How does a small protein grip a surface where greasy and charged groups lie side by side? This site on a flavin reductase like domain-containing protein from Flavobacteriales mixes aromatic rings, prolines, basic side chains and exposed backbone. A binder has to cover the nonpolar parts without leaving polar groups buried and unpaired. Every structure here, and every reported effect on binding, comes from computation rather than experiment.

The target sequence is: MSIDPKAFRNRCGDFATGVTIICSKDENNEVHGMTANGFMSVSLDPALIVVSIGKNQKTHGLIKAAGEYSVNILAESQMPVSNHFAGRPDPELNLEFGEVDNIPILKECISYFTAKVTAMHDEGDHTLFIGEVQAMDTVKEEAPLLFHAGRYNAIKEQS

The starting design, a 65-residue minibinder, is: GKPKFELYNPDLFGYFDFEDLEEVAKELRKMAENYIKYYGLPEKDFEKYYEEYYKKAKEYYEKLQ

The two are predicted to dock like this:
């Protein structure tokens, strides 16, 4: 590859994003979560979203097997949740999960989408999982957690 | 029970630089200690999870080479 992977990641980081937890159920019917910012809306009709999941992540196999996932948008106050589901666990973290039509969701989030996979596109070391939205709702109205330049950030209020 | 999670996801946090082994060991030890505390696992399981964290971090580092 002629593009340096570290440089590429850093340039992608210039594009500020929100932060999500991608949830699915594992082989024991227990909730599995993964922090991700590779989320995008795709279509209004039908209502489609996409998540980009690395092929070496456990979440990849779980979504492929279950054919479903949720996207749970994190609030500014939920940096510990983001760190935990990125593999930097917080032993004091106390979370609640719910279900919508047997798809797990994070109860303490801004908004969630539940989706059924309608297409999978293998792209290099990731798969794009196109999902048709089954349900969505706003759980709490709070400022979003942002990720920019390799760091968490927050919306700056304008006076 | 408690939810499961990805042991290591460099997409947000970047890769450990294995040229600074002291710093890598410090961070991976912290992650493994917190893992066993989160699930209430016995202290003897620390080495198992430290080795898993180390393996993941090294795999991602080697992709950069």
């Amino acid at each position: 590859m002629s593009i340096d992977p570290k440089a590429f990641r850093n340039r992608c980081g210039d594009f500020a994003t929100g932060v999500t937890i991608i949830c699915s159920k594992d082989e024991n019917n227990e909730v599995h979560g993964m922090t991700a910012n590779g989320f995008m809306s795709v279509s209004l009709d039908p209502a489609l979203i996409v998540v980009s999941i690395g092929k070496n992540q456990k979440t990849h196999g779980l979504i492929k097997a279950a054919g479903e996932y949720s996207v749970n948008i994190l609030a500014e106050s939920q940096m510990p949740v983001s760190n935990h589901f990125a593999g930097r666990p917080d032993p004091e973290l106390n979370l609640e999960f719910g279900e919508v039509d047997n798809i797990p969701i994070l109860k303490e989030c801004i908004s969630y989408f539940t989706a059924k996979v309608t297409a999978m596109h293998d792209e290099g070391d990731h798969t794009l999982f196109i999902g048709e939205v089954q349900a969505m709702d706003t759980v709490k109205e709070e400022a979003p957690l942002l990720f920019h330049a390799g760091r968490y950030n927050a919306i700056k209020e304008q006076s | 029970g408690k939810p499961k999670f990805e042991l290591y996801n460099p997409d947000l946090f970047g890769y450990f630089d294995f040229e600074d082994l002291e710093e890598v060991a410090k961070e991976l030890r912290k992650m493994a200690e917190n893992y066993i505390k989160y699930y209430g696992l016995p202290e003897k399981d620390f080495e198992k999870y430290y080795e898993e964290y180390y393996k993941k971090a090294k795999e991602y580092y080697e992709k950069l080479q």

The binder meets the target through a long N-terminal loop and two helices. All changes are in the binder, and each mutant is built from and compared with the parent, meaning the best design so far.

We begin with Phe5Tyr + Tyr53Gly. Phe5, in the loop, lies against the target's His84, Phe85, Gly87 and Pro89, while Tyr53, in the second helix, hydrogen-bonds to the backbone of that same Gly87. Introducing the pair is predicted to lower binding sharply. No reliable bound structure emerges. Glycine removes a hydrogen bond and may loosen the helix, but the added hydroxyl at position 5 could also be responsible.

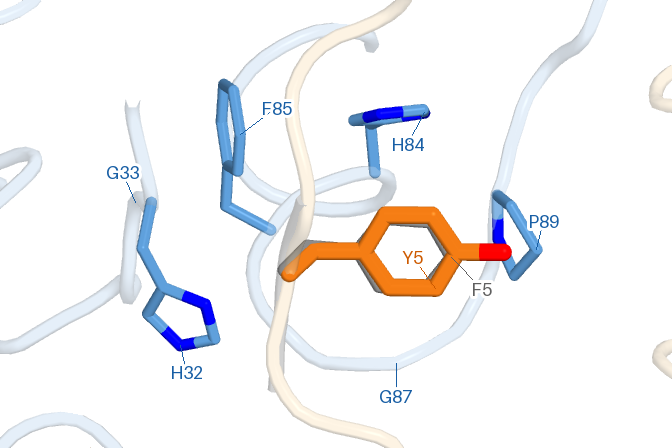
Phe5Tyr near target His84, Phe85, Gly87 and Pro89, with the old side chain gray, the new one orange and target residues blue, as in all the close-ups. Here and below, any dashes link polar atoms that lie close in one sampled model; the text counts only contacts that most of the models share.

Phe13His alters a loop ring that rests on the target's Asn83, Ala86, Arg88 and Tyr152. The modelled interaction suffers badly, and the mutant cannot be placed with confidence. In this particular setting, the smaller, more polar ring may be a poor cover for that patch.

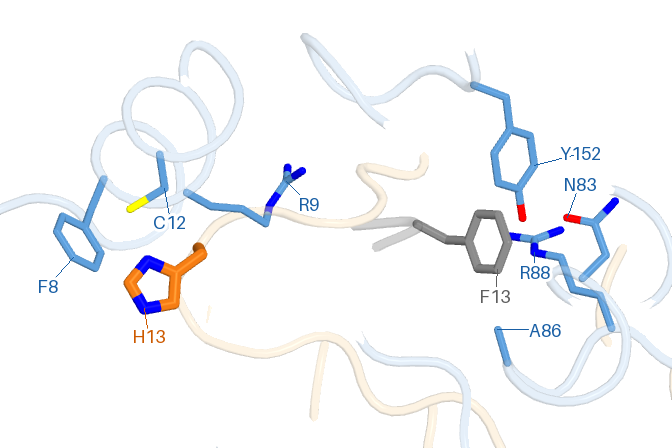
Phe13His, laid onto the parent's pose, near target Asn83, Ala86, Arg88 and Tyr152.

Glu6Tyr replaces a loop residue that hydrogen-bonds to the target's His32 and Thr59 and to the backbone of Lys58, Thr59 and Gly87. Predicted affinity stands far below the parent's, with no dependable docking. A compact carboxylate can accept hydrogen bonds from several directions, which a bulky phenol probably cannot reproduce.

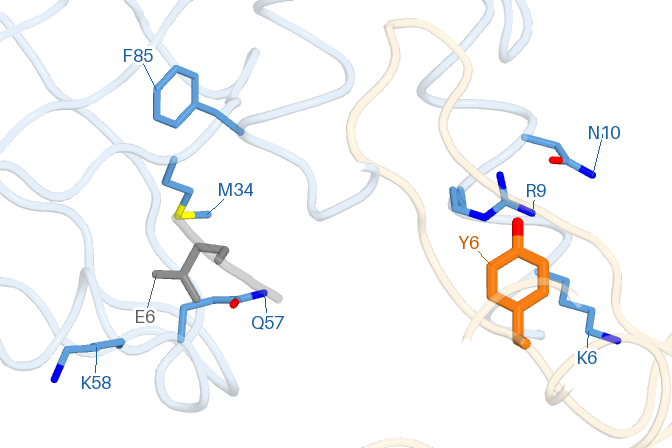
Glu6Tyr, laid onto the parent's pose, near target Met34, Gln57 and Lys58.

Phe5Thr puts a small polar residue in place of the ring lying on target His84, Phe85, Gly87 and Pro89. Introduce it and the prediction is essentially no shift in binding, so the parent stays. Threonine still touches His84 and Phe85 and hydrogen-bonds to their backbone. Those bonds may make up for the lost ring surface.

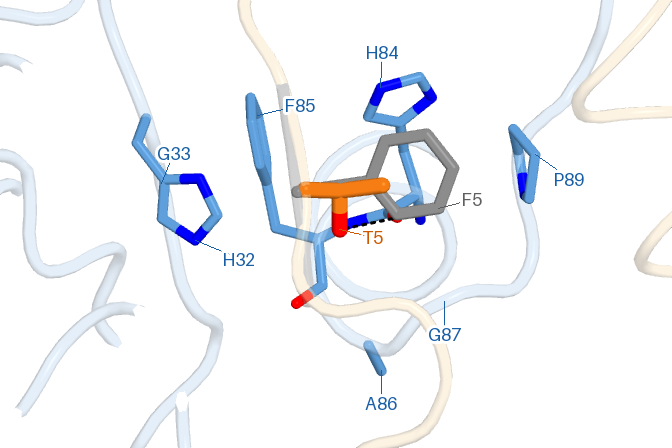
Phe5Thr beside target His84, Phe85, Gly87 and Pro89.

Leu64Lys acts at the end of the second helix, where leucine touches the target's Pro5 and Lys6. This variant is computed to be much the same as the parent in binding, and is not kept. Lysine holds Pro5 and lets go of Lys6. Its hydrocarbon stem can presumably stand in for leucine at this edge.

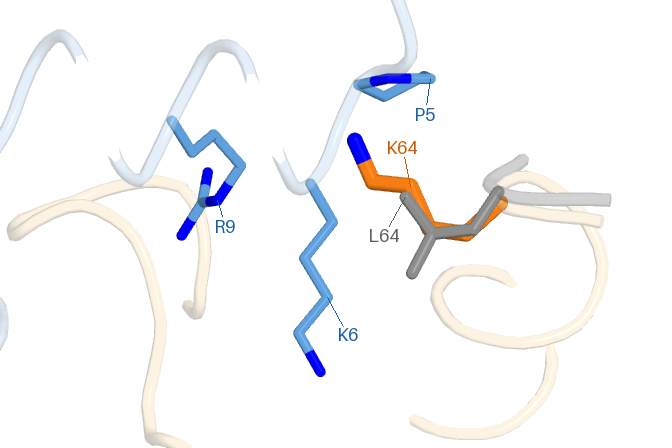
Leu64Lys near target Pro5, Lys6 and Arg9.

Tyr38Leu removes a ring in the first helix that leans on target His84, Pro91 and Leu93. It is worth a look, because it severely impairs predicted binding. No convincing complex forms. Flat aromatic faces pair well with histidine and proline, and a shorter, branched side chain likely cannot span them.

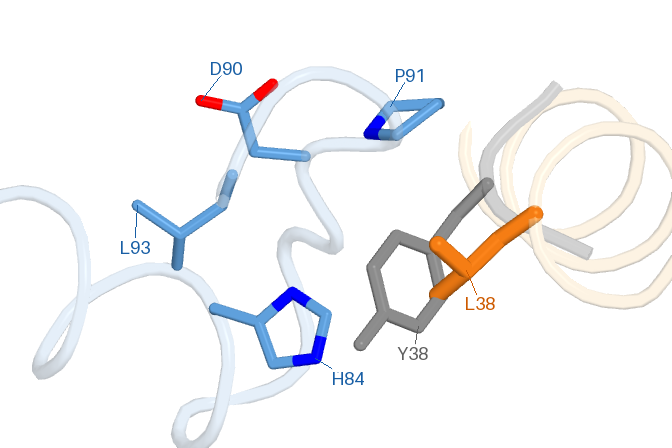
Tyr38Leu near target His84, Pro91 and Leu93.

Met31Gln, also in the first helix, swaps a methionine lying along target Arg88 for an amide. Introducing it is expected to lower binding. Glutamine touches Gly87 and Arg88, but backbone bonds from binder Asn9 to target Ala86 and from binder Tyr53 to target Gly87 disappear. The polar group may unsettle the fit around this target loop.

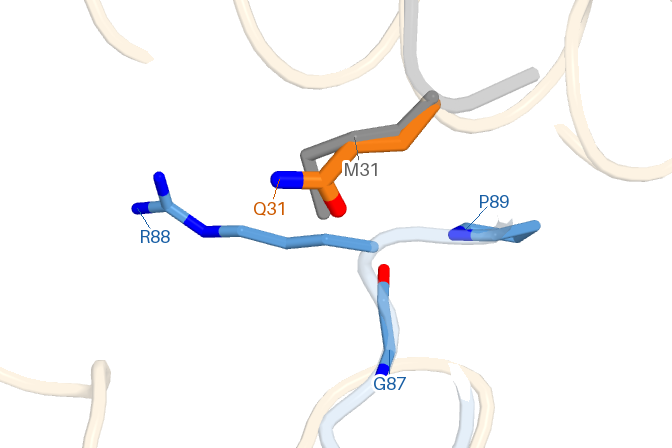
Met31Gln beside target Gly87, Arg88 and Pro89.

Pro3Val changes the loop residue nestled among target Val31, Phe85 and Phe97. The predicted interaction suffers greatly, and the binding arrangement becomes uncertain. Valine is also small and nonpolar, so proline's ring shape or its restraint on the backbone probably matters.

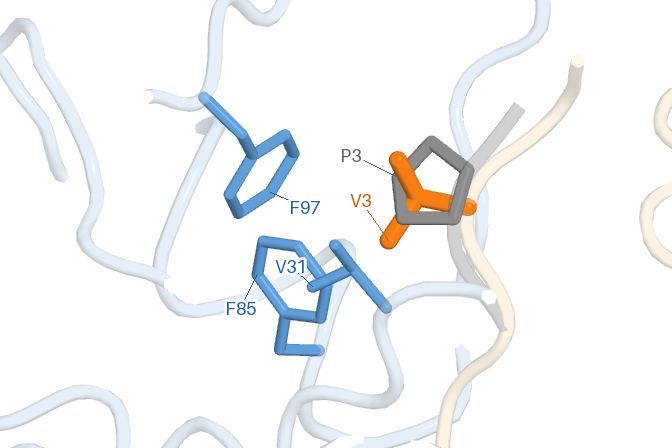
Pro3Val near target Val31, Phe85 and Phe97.

Tyr15Leu concerns a loop residue that only grazes target Arg9. Computed affinity stands above the parent's, and this mutant becomes the new parent. Leu15 settles against target Phe147 and Tyr152, while binder Phe13 leaves Ala86 and meets Arg9. A loosely used side chain has given way to one that engages an aromatic patch, which plausibly explains the gain.

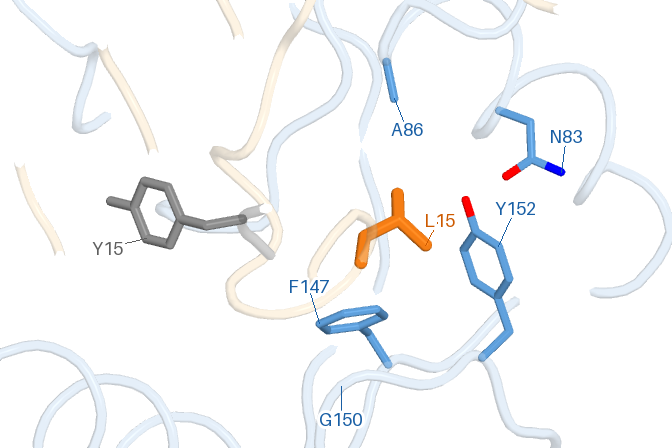
Tyr15Leu, with the old binder laid onto the new pose, near target Phe147, Gly150 and Tyr152.

Phe16Leu + Asp17Leu alters the next two loop positions. Phe16 contacts target Ala86 and Arg88, and Asp17 forms a salt bridge with target Arg9. Introduce both and you get a decline in predicted binding. Neither leucine keeps a steady hold on the target, and binder Glu27 loses its salt bridge to Arg88. Arginines generally suit rings and acids, so either change could be costly.

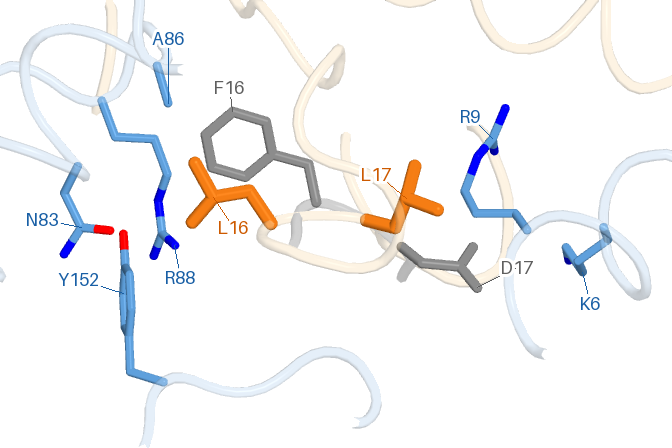
Phe16Leu + Asp17Leu near target Arg9, Ala86 and Arg88.

Pro3Phe puts a large ring where proline meets target Val31, Phe85 and Phe97. This variant is predicted to be a far weaker binder than the parent. Phenylalanine keeps those partners and adds Leu95 and Glu96, yet binder Glu6 loses its backbone bond to target Gly87. As with valine, giving up proline may disturb the loop's path, and extra contact does not compensate.

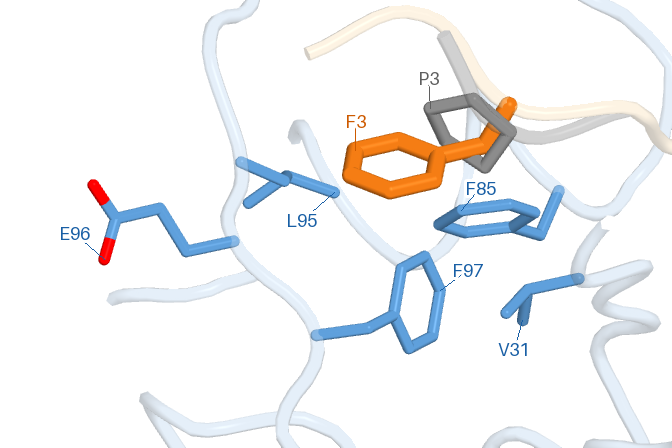
Pro3Phe among target Val31, Phe85, Leu95, Glu96 and Phe97.

Tyr38Leu now goes into the Leu15 parent, where the tyrosine rests on target His84 and Pro91. The repeat is worth a look, because it again greatly impairs computed binding and leaves no trustworthy complex. The same result in two backgrounds strengthens the case for a ring here.

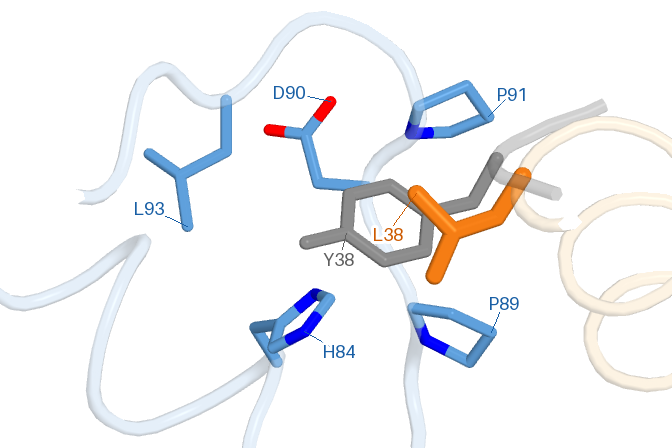
Tyr38Leu near target His84, Pro89 and Pro91.

Asp11Ser shortens a loop residue that touches target Met34 and hydrogen-bonds to His126. Introducing it is predicted to raise binding, and it is carried forward. Ser11 sits against target Ala36, and the neighbouring binder Leu12 now reaches Tyr152. A small, uncharged residue may let the loop seat more closely and cost less to strip of water.

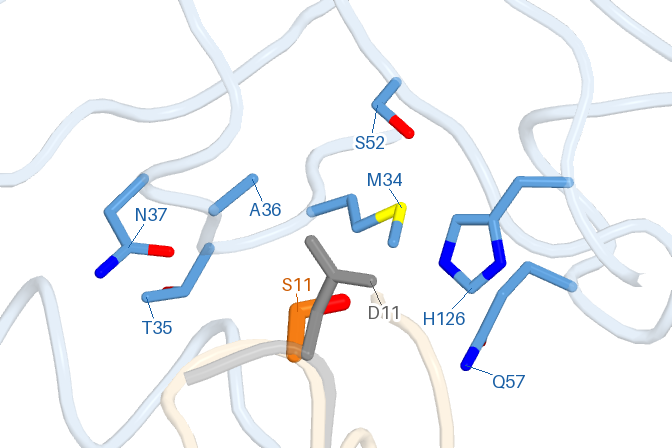
Asp11Ser near target Met34, Ala36 and His126.

Phe13His + Lys63Leu pairs a loop change with one in the second helix. Phe13 by now lies on target Arg9 and Cys12, and Lys63 forms a salt bridge with target Asp125. The modelled interaction suffers heavily. His13 retains only Arg9, and Leu63 merely brushes target Pro5. Losing the Cys12 contact, the charge pair or both may account for the drop.

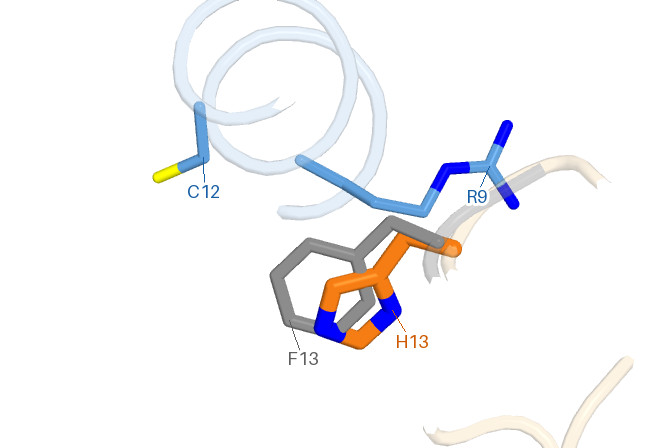
Phe13His beside target Arg9 and Cys12.

Tyr60Trp enlarges a second-helix residue that hydrogen-bonds to target Arg9. Predicted affinity falls below the parent's. Tryptophan lies against the arginine without making that bond, suggesting that tyrosine's hydroxyl is worth more here than extra ring area.

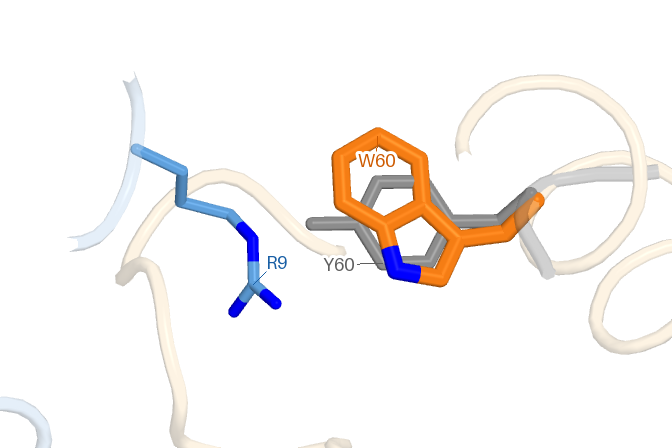
Tyr60Trp beside target Arg9.

Lys4Leu + Ser11Phe makes two loop positions greasier. Lys4 forms a salt bridge with target Glu30 and backbone bonds with Val31 and Gly33, while Ser11 touches Ala36. Introduce the pair and the model gives a steep decline in binding. Leu4 keeps the backbone bonds but not the salt bridge. Phe11 spreads over target Val19, Thr35, Asn37, Phe147 and Tyr152, as binder Leu12 loses Tyr152 and binder Glu6 loses its bond to His32. Crowding and the missing charge are both plausible causes.

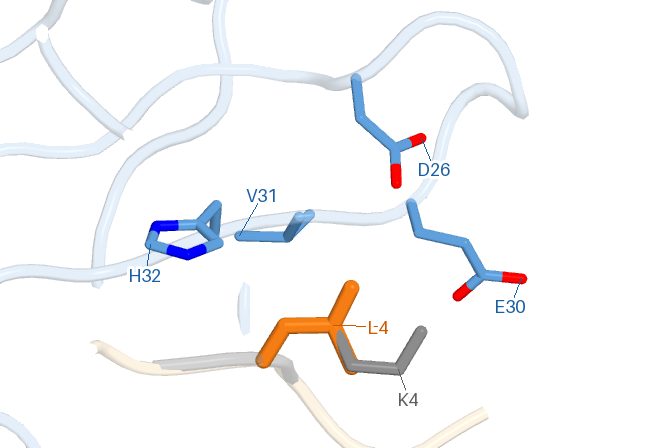
Lys4Leu near target Glu30, Val31 and His32.

Leu15Thr revisits the leucine that covers target Phe147 and Tyr152 and bonds through its backbone to Arg88. This variant is a weaker binder than the parent in the prediction. The backbone bond survives, but both aromatic contacts go. With tyrosine also inferior, a nonpolar side chain of leucine's size seems to fit best among those tried.

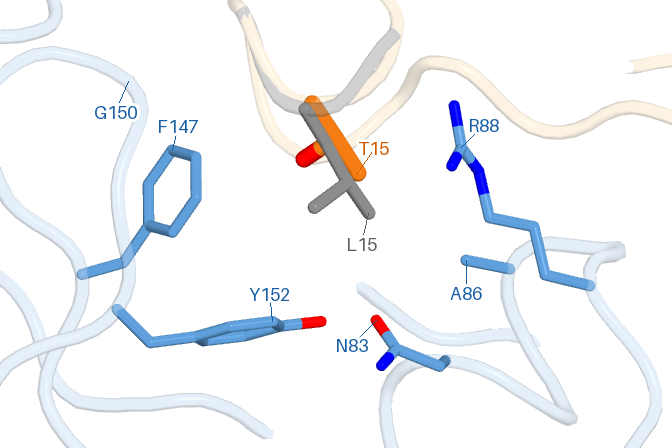
Leu15Thr near target Arg88, Phe147 and Tyr152.

Tyr8Phe removes the hydroxyl from a loop residue that scarcely reaches target Ala86 and Gly87. It is worth a look, because it improves predicted binding, and it joins the parent. Phe8 still only skims those residues, along with Gln57, so the contacts do not explain the gain.

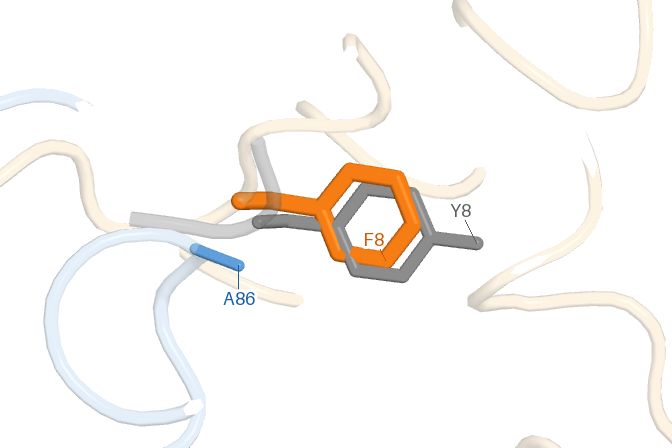
Tyr8Phe near target Ala86.

Phe13His + Leu28Ala changes the ring on target Arg9 and Cys12 together with a first-helix leucine that has no lasting target contact. Introducing the pair is predicted to raise binding, and both changes are kept. His13 holds Arg9 and Cys12, and Ala28 stays clear of the target. Backbone bonds appear from binder Phe8 to target Gln57 and from binder Leu15 to target Arg88, while binder Tyr53 lets go of Gly87. Trimming Leu28 may allow the binder to resettle, but neither change can be credited alone. Since the earlier His13 mutants fared badly, its effect appears to depend on the surrounding sequence.

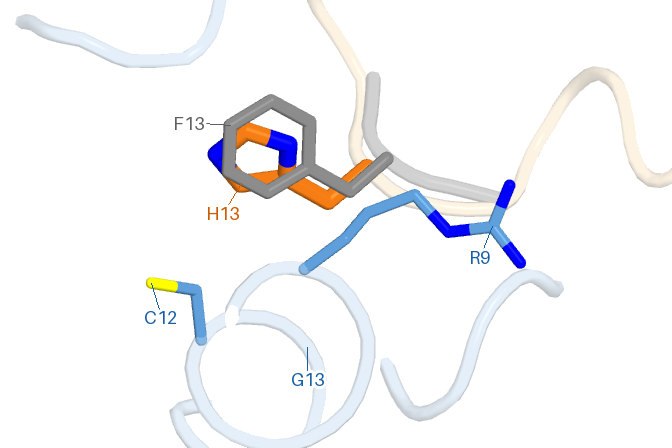
Phe13His beside target Arg9, Cys12 and Gly13.

That mutant is the best design overall, carrying Tyr8Phe + Asp11Ser + Phe13His + Tyr15Leu + Leu28Ala. It is predicted to bind far better than the starting design, with a confidently modelled interface.

Its sequence is: GKPKFELFNPSLHGLFDFEDLEEVAKEARKMAENYIKYYGLPEKDFEKYYEEYYKKAKEYYEKLQ

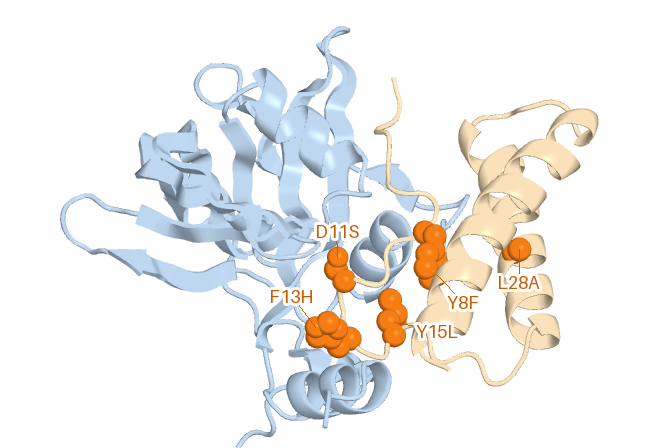
The whole final complex, with the target pale blue, the binder pale orange and the side chains that differ from the start as orange spheres.

For this target, the predictions favor a closely fitted loop supported by helical contacts. They favor proline at binder position 3 against target Val31, Phe85 and Phe97, and glutamate at 6 for the hydrogen bonds around target His32, Lys58 and Thr59. Position 11 does best small and neutral, and leucines at 12 and 15 cover target Phe147 and Tyr152. On the helices, the preferences are methionine over glutamine at 31, tyrosine at 38 against target His84 and Pro91, and tyrosine at 60 to bond with target Arg9.

The best design also keeps Phe16 on target Arg88 and pairs its charges: binder Lys4 with target Glu30, binder Asp17 with target Lys6 and Arg9, and binder Glu27 with target Arg88. None of these was changed in isolation. Phenylalanine is preferred to tyrosine at 8, positions 5 and 64 tolerate threonine and lysine respectively, and histidine at 13 is favored only in the mutant that also has Ala28. The predictions argue against replacing Pro3 or Tyr38, trading paired charges for hydrophobic residues, and adding bulk simply to touch more of the target.